Client: The target is cell division protein ZapD from Idiomarina: MSEPVPYVIFEYPLQERFRTYLRLEQGFQQIQTPLDGTDQQALPFFNALFGLLELFERFDLKTELNRDLDAQKQFVQQWARHPQVDKDMVALLLERLAQAQDQLTEGAISIRTLKDEPFLAGMKQRFSQPGCQALFDLPQLQTWLSQSSASQLAHQQQWLAQVSSYQQALSQLLSLLRERAPFETVQTKKGFWQESTDPLAILRMRIPTSDSVYPVVSGHRQRFTIRLMSLTQGQSNAYSHDLEFQLARCYEQ

The starting nanobody, numbered sequentially, is: DVQLVESGGGLVQPGGSLRLSCAASGFDTSILAEGWFRQAPGKEREFIGAIIVSEGSTYYAVSEKGRFTISRDNSKNTLYLQMNSLRPEDTAVYYCAALGTYQGRGRTGFETYWGQGTLVTVSS

The predicted pose of the binder on its target:
């Protein structure tokens, strides 16, 4: 009766800062894989780490996260006065948001320390050059890999700790945005859905796997379209049938 | 659509222990937090503590001094309250609550869902 239907959850950011947040989230996940002494694990790790450091330079994460966390706090505080809402349960959410903001000061300090680490600074310069990410282009990496596995893991753990406060603060924001947004059924007509709504941060689309269908999203935070595409035998074609799927609207505020 | 059903209440002697359960159904709605409250005869409802569903972090009322432990089994959608070193003043109806979200006309809202309660009596 309630057998689970296999599905994929697709996420799409509708604003540039949320695009950056989702890229950061993926980068934080990618650096977690324990190093094993091989370049097969080390190259993806350093590529992800340097990608994160590049984003930290181009994006003022502390300022942007504080603003978004403040917006969430203001939203939660408005609902705390509502008679349908228990104040103690809402105060729980406010405590979580305040703790996330406290982590941002430590995060900014730790990132400066990480950026100035001499080995990483030297490696990053080589990694940023197009076509210079093969192992023969990276003799300092080869030398670093000759250290014991325990030494390599200790360095990884040290570097992970220096991004941990930002990672935790971002995780708190994204978790709340996702948990606030229940999935609701939508009915596409010939594979098309269009909607105008309050400003969105992220769309989440829970789509059954049975038809090998994926969504293509376009538009902006207040008006978007979803066009379904079919991937059949390796070819992508417009999906022209009606399809029911679940949509979650992660509002910015 | 969310339904909360408490169980595990009953009579227990002072110094004893009891574990309450709260089964949630209608789960397609997003639930942010679940918690425990109690109401003793003639008193107002009192917050005990809650858990953030997505992270498992627990929070307890400032007045709570460590005799009660909240946990959740996400695979069974069941919230637990372990109560130890029970005293006669713990006698109350214990309620499970969930803070859920809903969306209507392009806006997110919050609502607290309540169970019917389960009676705990601590008496010799």
């Amino acid at each position: 009766m309630s057998e689970p239907v296999p599905y994929v959850i697709f996420e799409y950011p509708l604003q540039e800062r949320f695009r950056t947040y989702l890229r950061l989230e993926q980068g934080f996940q990618q650096i977690q894989t324990p190093l094993d002494g091989t370049d097969q694990q080390a190259l993806p790790f350093f590529n992800a780490l340097f990608g994160l450091l590049e984003l930290f330079e181009r994006f003022d994460l502390k300022t942007e996260l504080n603003r978004d966390l403040d917006a969430q706090k203001q939203f939660v505080q408005q609902w705390a006065r509502h008679p349908q809402v228990d104040k103690d349960m809402v105060a729980l959410l406010l405590e979580r948001l305040a703790q996330a903001q406290d982590q941002l000061t430590e995060g900014a300090i730790s990132i400066r320390t990480l950026k100035d680490e001499p080995f990483l600074a030297g490696m990053k310069q080589r990694f940023s050059q197009p076509g210079c990410q093969a192992l023969f282009d990276l003799p300092q990496l080869q030398t670093w890999l000759s250290q014991s596995s325990a030494s390599q893991l200790a360095h990884q753990q040290q570097w992970l700790a220096q991004v941990s406060s930002y990672q935790q603060a971002l995780s708190q924001l994204l978790s709340l945005l996702r948990e606030r947004a229940p999935f609701e059924t939508v009915q596409t007509k010939k594979g098309f859905w269009q909607e105008s709504t309050d400003p969105l941060a992220i769309l989440r689309m829970r789509i059954p796997t049975s038809d090998s269908v994926y969504p293509v999203v376009s538009g902006h935070r207040q008006r978007f379209t979803i066009r379904l595409m079919s991937l059949t035998q390796g070819q992508s074609n417009a999906y022209s049938h009606d399809l029911e799927f679940q949509l979650a609207r992660c509002y910015e505020q | 659509d969310v339904q909360l059903v408490e169980s595990g209440g009953g009579l227990v002697q002072p110094g004893g222990s009891l574990r309450l359960s709260c089964a949630a159904s209608g789960f397609d709605t997003s639930i942010l937090a679940e918690g425990w409250f109690r109401q003793a005869p003639g008193k107002e409802r009192e917050f005990i503590g809650a858990i953030i569903v997505s992270e498992g972090s627990t929070y307890y009322a400032v007045s709570e001094k460590g005799r009660f432990t909240i946990s959740r089994d996400n695979s069974k959608n069941t919230l637990y309250l372990q109560m130890n070193s029970l005293r006669p003043e713990d006698t109350a109806v214990y309620y499970c609550a969930a803070l859920g979200t809903y969306q209507g006309r392009g806006r997110t809202g919050f609502e607290t869902y309540w169970g019917q309660g389960t009676l705990v009596t601590v008496s010799s």

Consultant: All structures and outcomes here are computed predictions, untested by experiment.

Client: Binder E111 grazes target Q84 and V85, while T112 hydrogen-bonds to the target backbone at Q84 and D86. How do the replacements E111D and T112I alter recognition?

Consultant: Predicted recognition worsens greatly, so the start remains the reference. No reliable pose emerges. Isoleucine lacks threonine's hydroxyl, which may matter against this target loop, but either replacement could be responsible.

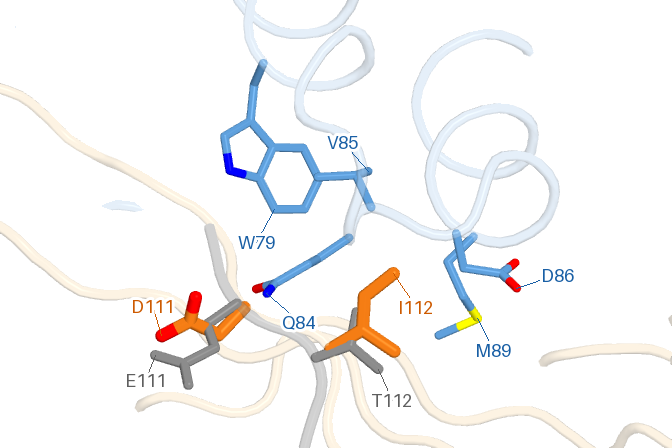
T112I and E111D by target Q84, V85 and D86, with old side chains gray, new ones orange and target residues blue. Only one of the repeated predictions is pictured each time, with dashes for its possible hydrogen bonds; the text counts only contacts that most of the models share.

Client: Binder A33 skims target M89 and L92, I52 meets L92, G100 has no stable partner, and Q103 contacts P182, Y251 and the R249 backbone. Might A33I, I52F, G100A and Q103P together bind more poorly?

Consultant: No; this mutant is predicted to bind better and becomes the reference. I33 rests on target M89, F52 spans L92, L93 and R96, and P103 meets P182 and E184. Fuller hydrophobic coverage of the helix plausibly outweighs lost hydrogen bonds to target R249 and Q172, though no single replacement can be credited.

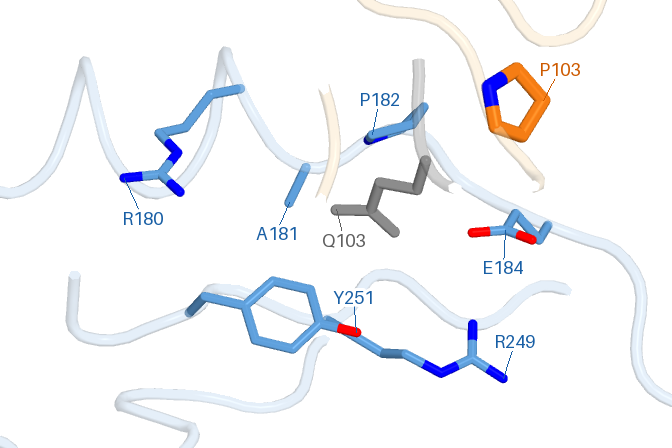
Q103P near target P182, E184, R249 and Y251.

Client: Binder T101 lies against target R180 and P182, and P103 against P182 and E184. Is T101A with P103T predicted to strengthen or weaken binding?

Consultant: Neither; predicted binding stays about the same, and the reference stands. A101 keeps target R180, while T103 only brushes E184. Binder Y102 gains target W79, perhaps offsetting binder R107's loss of D198 and Y251.

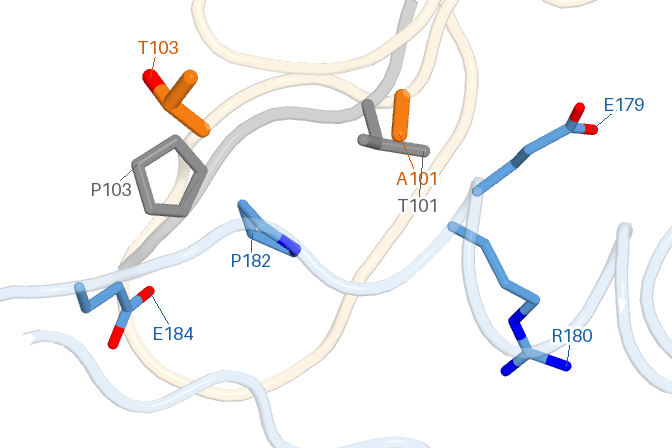
T101A and P103T beside target R180, P182 and E184.

Client: Binder L99 touches target M89, and G109 just reaches W79. Would the L99Y, G109M mutant bind more weakly than the reference, or more strongly?

Consultant: More weakly, the predictions say. Y99 meets target V85 and M89, and M109 leans on W79, while binder R107 loses D198. The added bulk may fit awkwardly, but the contacts don't clearly explain the decline.

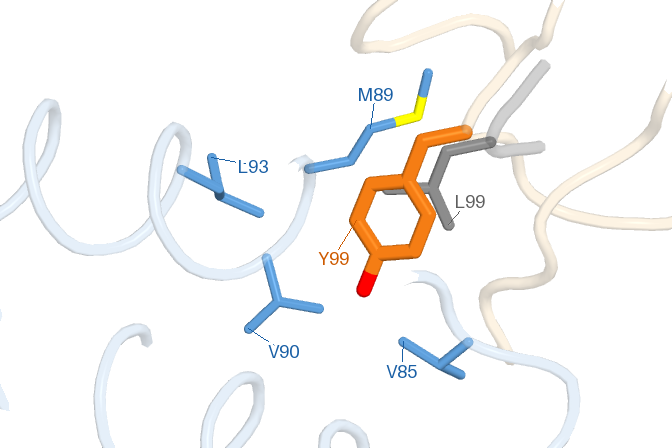
L99Y among target V85, M89, V90 and L93.

Client: Binder D28 grazes target P182, F183 and Q246; F52 covers L92, L93 and R96; E55 forms a salt bridge with R96 but sits near like-charged E179; and T112 holds the Q84–D86 loop. Should I prioritize D28L, F52I, E55W and T112N?

Consultant: No; predicted binding falls sharply. L28 finds no lasting partner, I52 keeps the same neighbours, and W55 reaches target L93, R96, L97, Q172 and S175. However, the salt bridge disappears, N112 loses the backbone pairing with target Q84, and binder L99 leaves M89. Extra hydrophobic contact seemingly cannot repay those losses.

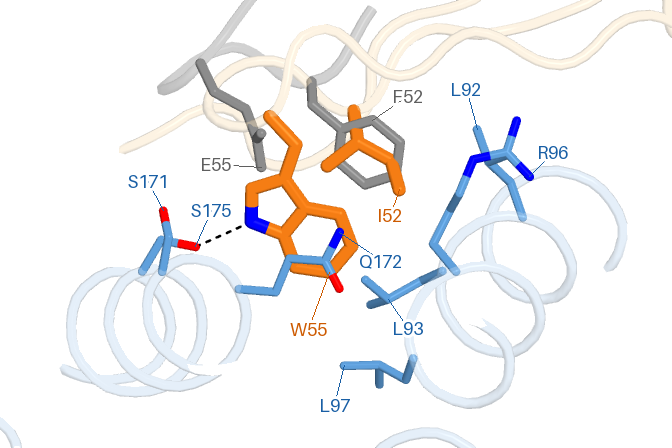
E55W and F52I near target L93, R96, Q172 and S175.

Client: Binder F52 sits on target L92, L93 and R96, G109 skims W79, and F110 nestles among F75, V76, W79 and L93. If we introduce F52M, G109E and F110I, should we expect improvement?

Consultant: No, expect a decline. M52 retains only target L93, E109 has no stable partner, and I110 touches W79 and V85. Removing both aromatic rings probably leaves these helical patches less well covered.

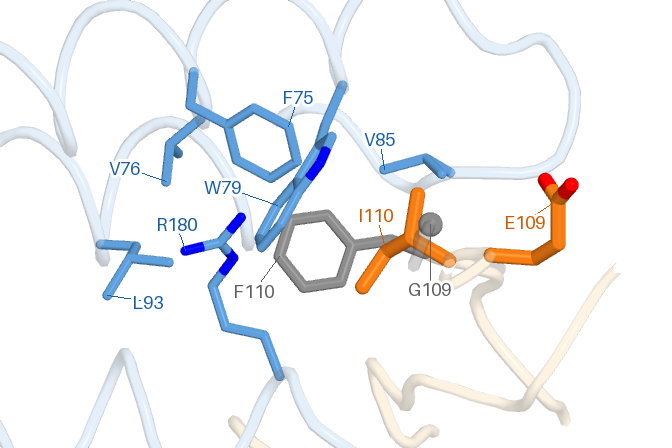
F110I and G109E by target F75, V76, W79 and V85.

Client: Binder A97 barely reaches target M89, with F52 on the L92 helix and T112 on the Q84–D86 loop. How do F52W, A97W and T112H alter recognition?

Consultant: Modelled recognition becomes far worse. The pose shifts: W52 moves to target W79, L93, L176, E179 and R180, W97 meets M89, and H112 bonds to Q84 but loses D86. Binder E55 loses its salt bridge to target R96. The larger side chains may not fit the original arrangement.

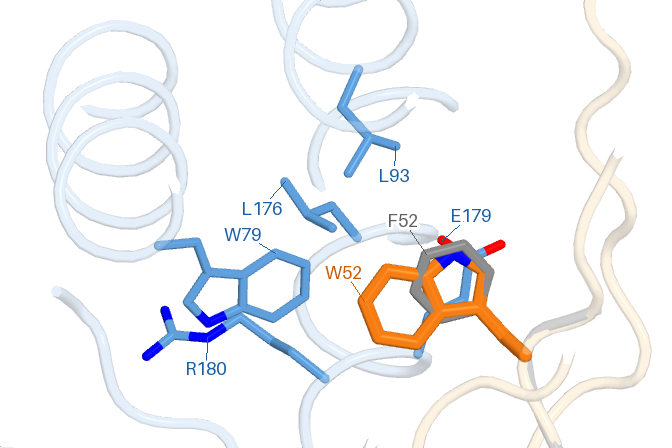
F52W, with the old binder overlaid on the new pose, near target W79, L176, E179 and R180.

Client: Binder T108 brushes target F75 and W79, and F110 contacts both, plus V76 and L93. Might T108S with F110L bind more poorly?

Consultant: No; predicted binding is similar, so the reference stays. S108 meets target P182, and L110 keeps F75 and W79. Leucine may preserve enough of this hydrophobic contact.

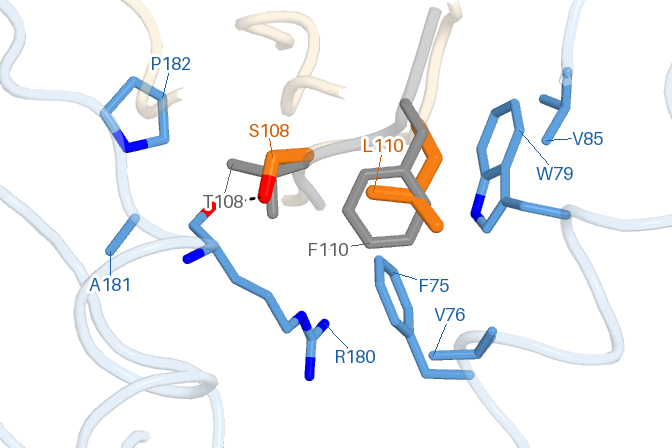
F110L and T108S beside target F75, W79 and P182.

Client: Binder G106 has no regular partner, T108 skims target F75 and W79, and F52 spans L92, L93 and R96. Are F52I, G106I and T108W predicted to strengthen or weaken binding?

Consultant: They are predicted to weaken it. W108 reaches target R180 and Y251 and bonds through its backbone to W79, but I106 finds nothing and I52 keeps only R96. Reduced helix coverage is a possible cause.

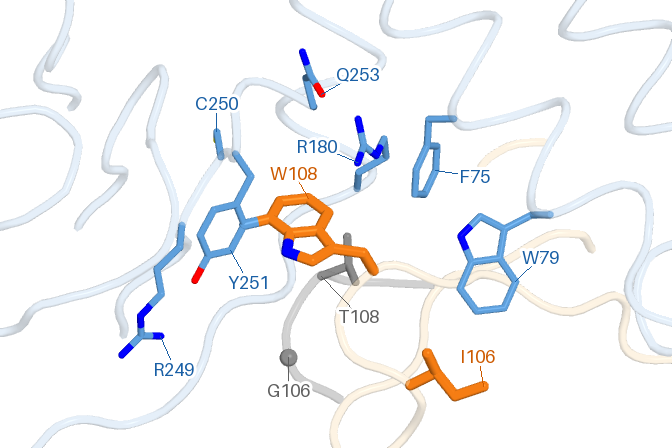
T108W and G106I near target W79, R180 and Y251.

Client: Binder L32 touches target E179, I33 touches M89, T108 grazes F75 and W79, and T112 pairs with Q84 and D86. Would L32H, I33L, T108D and T112N make binding weaker or stronger?

Consultant: Weaker is the prediction. H32 hydrogen-bonds to target E179, L33 keeps M89, and D108 forms a salt bridge with R180. Yet N112 again loses the backbone pairing with target Q84, and the new polar contacts may not repay the cost of shedding water.

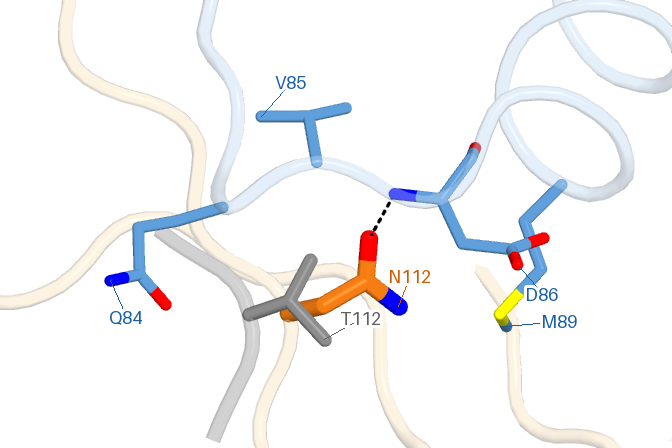
T112N against target Q84, V85, D86 and M89.

Client: Binder T29 has no stable contact, S30 hydrogen-bonds to the target's E179 backbone, and T101 meets R180 and P182. Should I prioritize T29V, S30N and T101A?

Consultant: Yes; predicted binding rises, making this mutant the reference. N30 keeps the hydrogen bond and adds target P182, which V29 also brushes. A101 retains target R180, now joined by binder T108. Since T101A also appears in a neutral mutant, the gain may come from positions 29 and 30, though nothing isolates them.

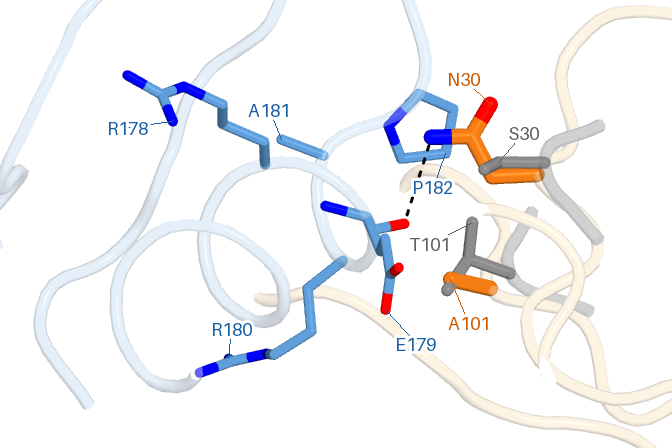
S30N and T101A by target E179, R180 and P182.

Client: Binder T108 now rests on target R180 and bonds to its backbone, while E111 touches Q84. With T108G and E111S, should we expect improvement?

Consultant: Yes, improvement is expected, and this becomes the reference. G108 only skims target F75 and W79, and S111 only Q84 and V85, so their contacts don't explain it. Glycine may let the loop settle differently, as binder R107 regains target D198.

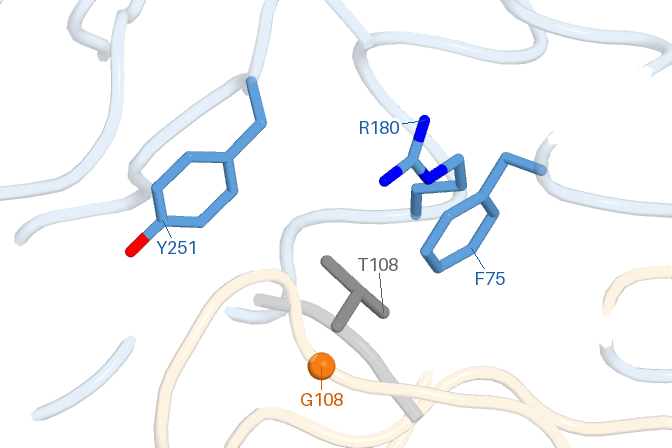
T108G near target F75, R180 and Y251.

Client: Binder L32 lies against target E179, and Y102 grazes W79 and P182. How do L32K and Y102I alter recognition?

Consultant: Predicted recognition worsens. K32 forms a salt bridge with target E179 and a hydrogen bond with S175, and I102 meets W79. But binder N30 loses target E179 and P182, and P103 also leaves P182. The new charge pair may come at its neighbours' expense.

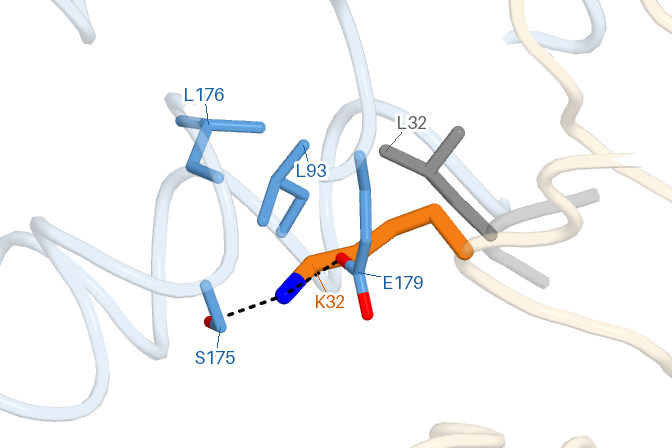
L32K beside target S175, L176 and E179.

Client: Binder L32 touches target E179, Y59 touches L92, and R107 contacts F75, D198, Y251 and Q253, its backbone bonding to R180. Might L32Y, Y59I and R107Y bind more poorly?

Consultant: Yes, far poorer binding is expected. Y32 adds target L93 and L176, but I59 scarcely reaches L92, and Y107 keeps only Y251 and the Q253 backbone. Losing arginine's reach and the ring at position 59 could both contribute.

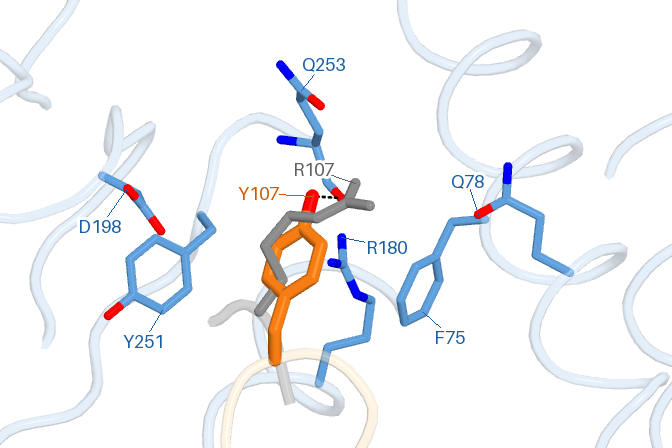
R107Y among target F75, R180, D198, Y251 and Q253.

Client: Which design comes out best overall?

Consultant: The one carrying T29V, S30N, A33I, I52F, G100A, T101A, Q103P, T108G and E111S. It has a confidently modelled interface and is predicted to bind far better than the start: DVQLVESGGGLVQPGGSLRLSCAASGFDVNILIEGWFRQAPGKEREFIGAIFVSEGSTYYAVSEKGRFTISRDNSKNTLYLQMNSLRPEDTAVYYCAALAAYPGRGRGGFSTYWGQGTLVTVSS

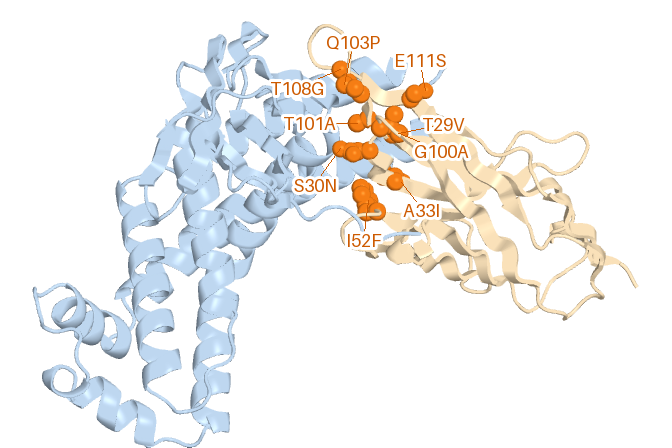
The final complex, with the target pale blue, the binder pale orange and side chains differing from the start as orange spheres.

Client: What does this target want from a binder?

Consultant: The predictions favor hydrophobic coverage of its helices: binder I33 and L99 on target M89, aromatic F52 and Y59 around L92, and phenylalanine or perhaps leucine at 110 against F75 and W79. Around these they favor polar anchors: binder T112 on the target's Q84–D86 backbone, E55 opposite R96, N30 at E179, and R107 reaching D198, Y251 and Q253. Small residues suit binder positions 101, 108 and 111.

They disfavor replacing binder F52, T112 or L32, and adding bulk at 97, 99 or 109, although each lesson comes from combined replacements. A new salt bridge or larger ring is a poor bet when existing contacts are lost along the way.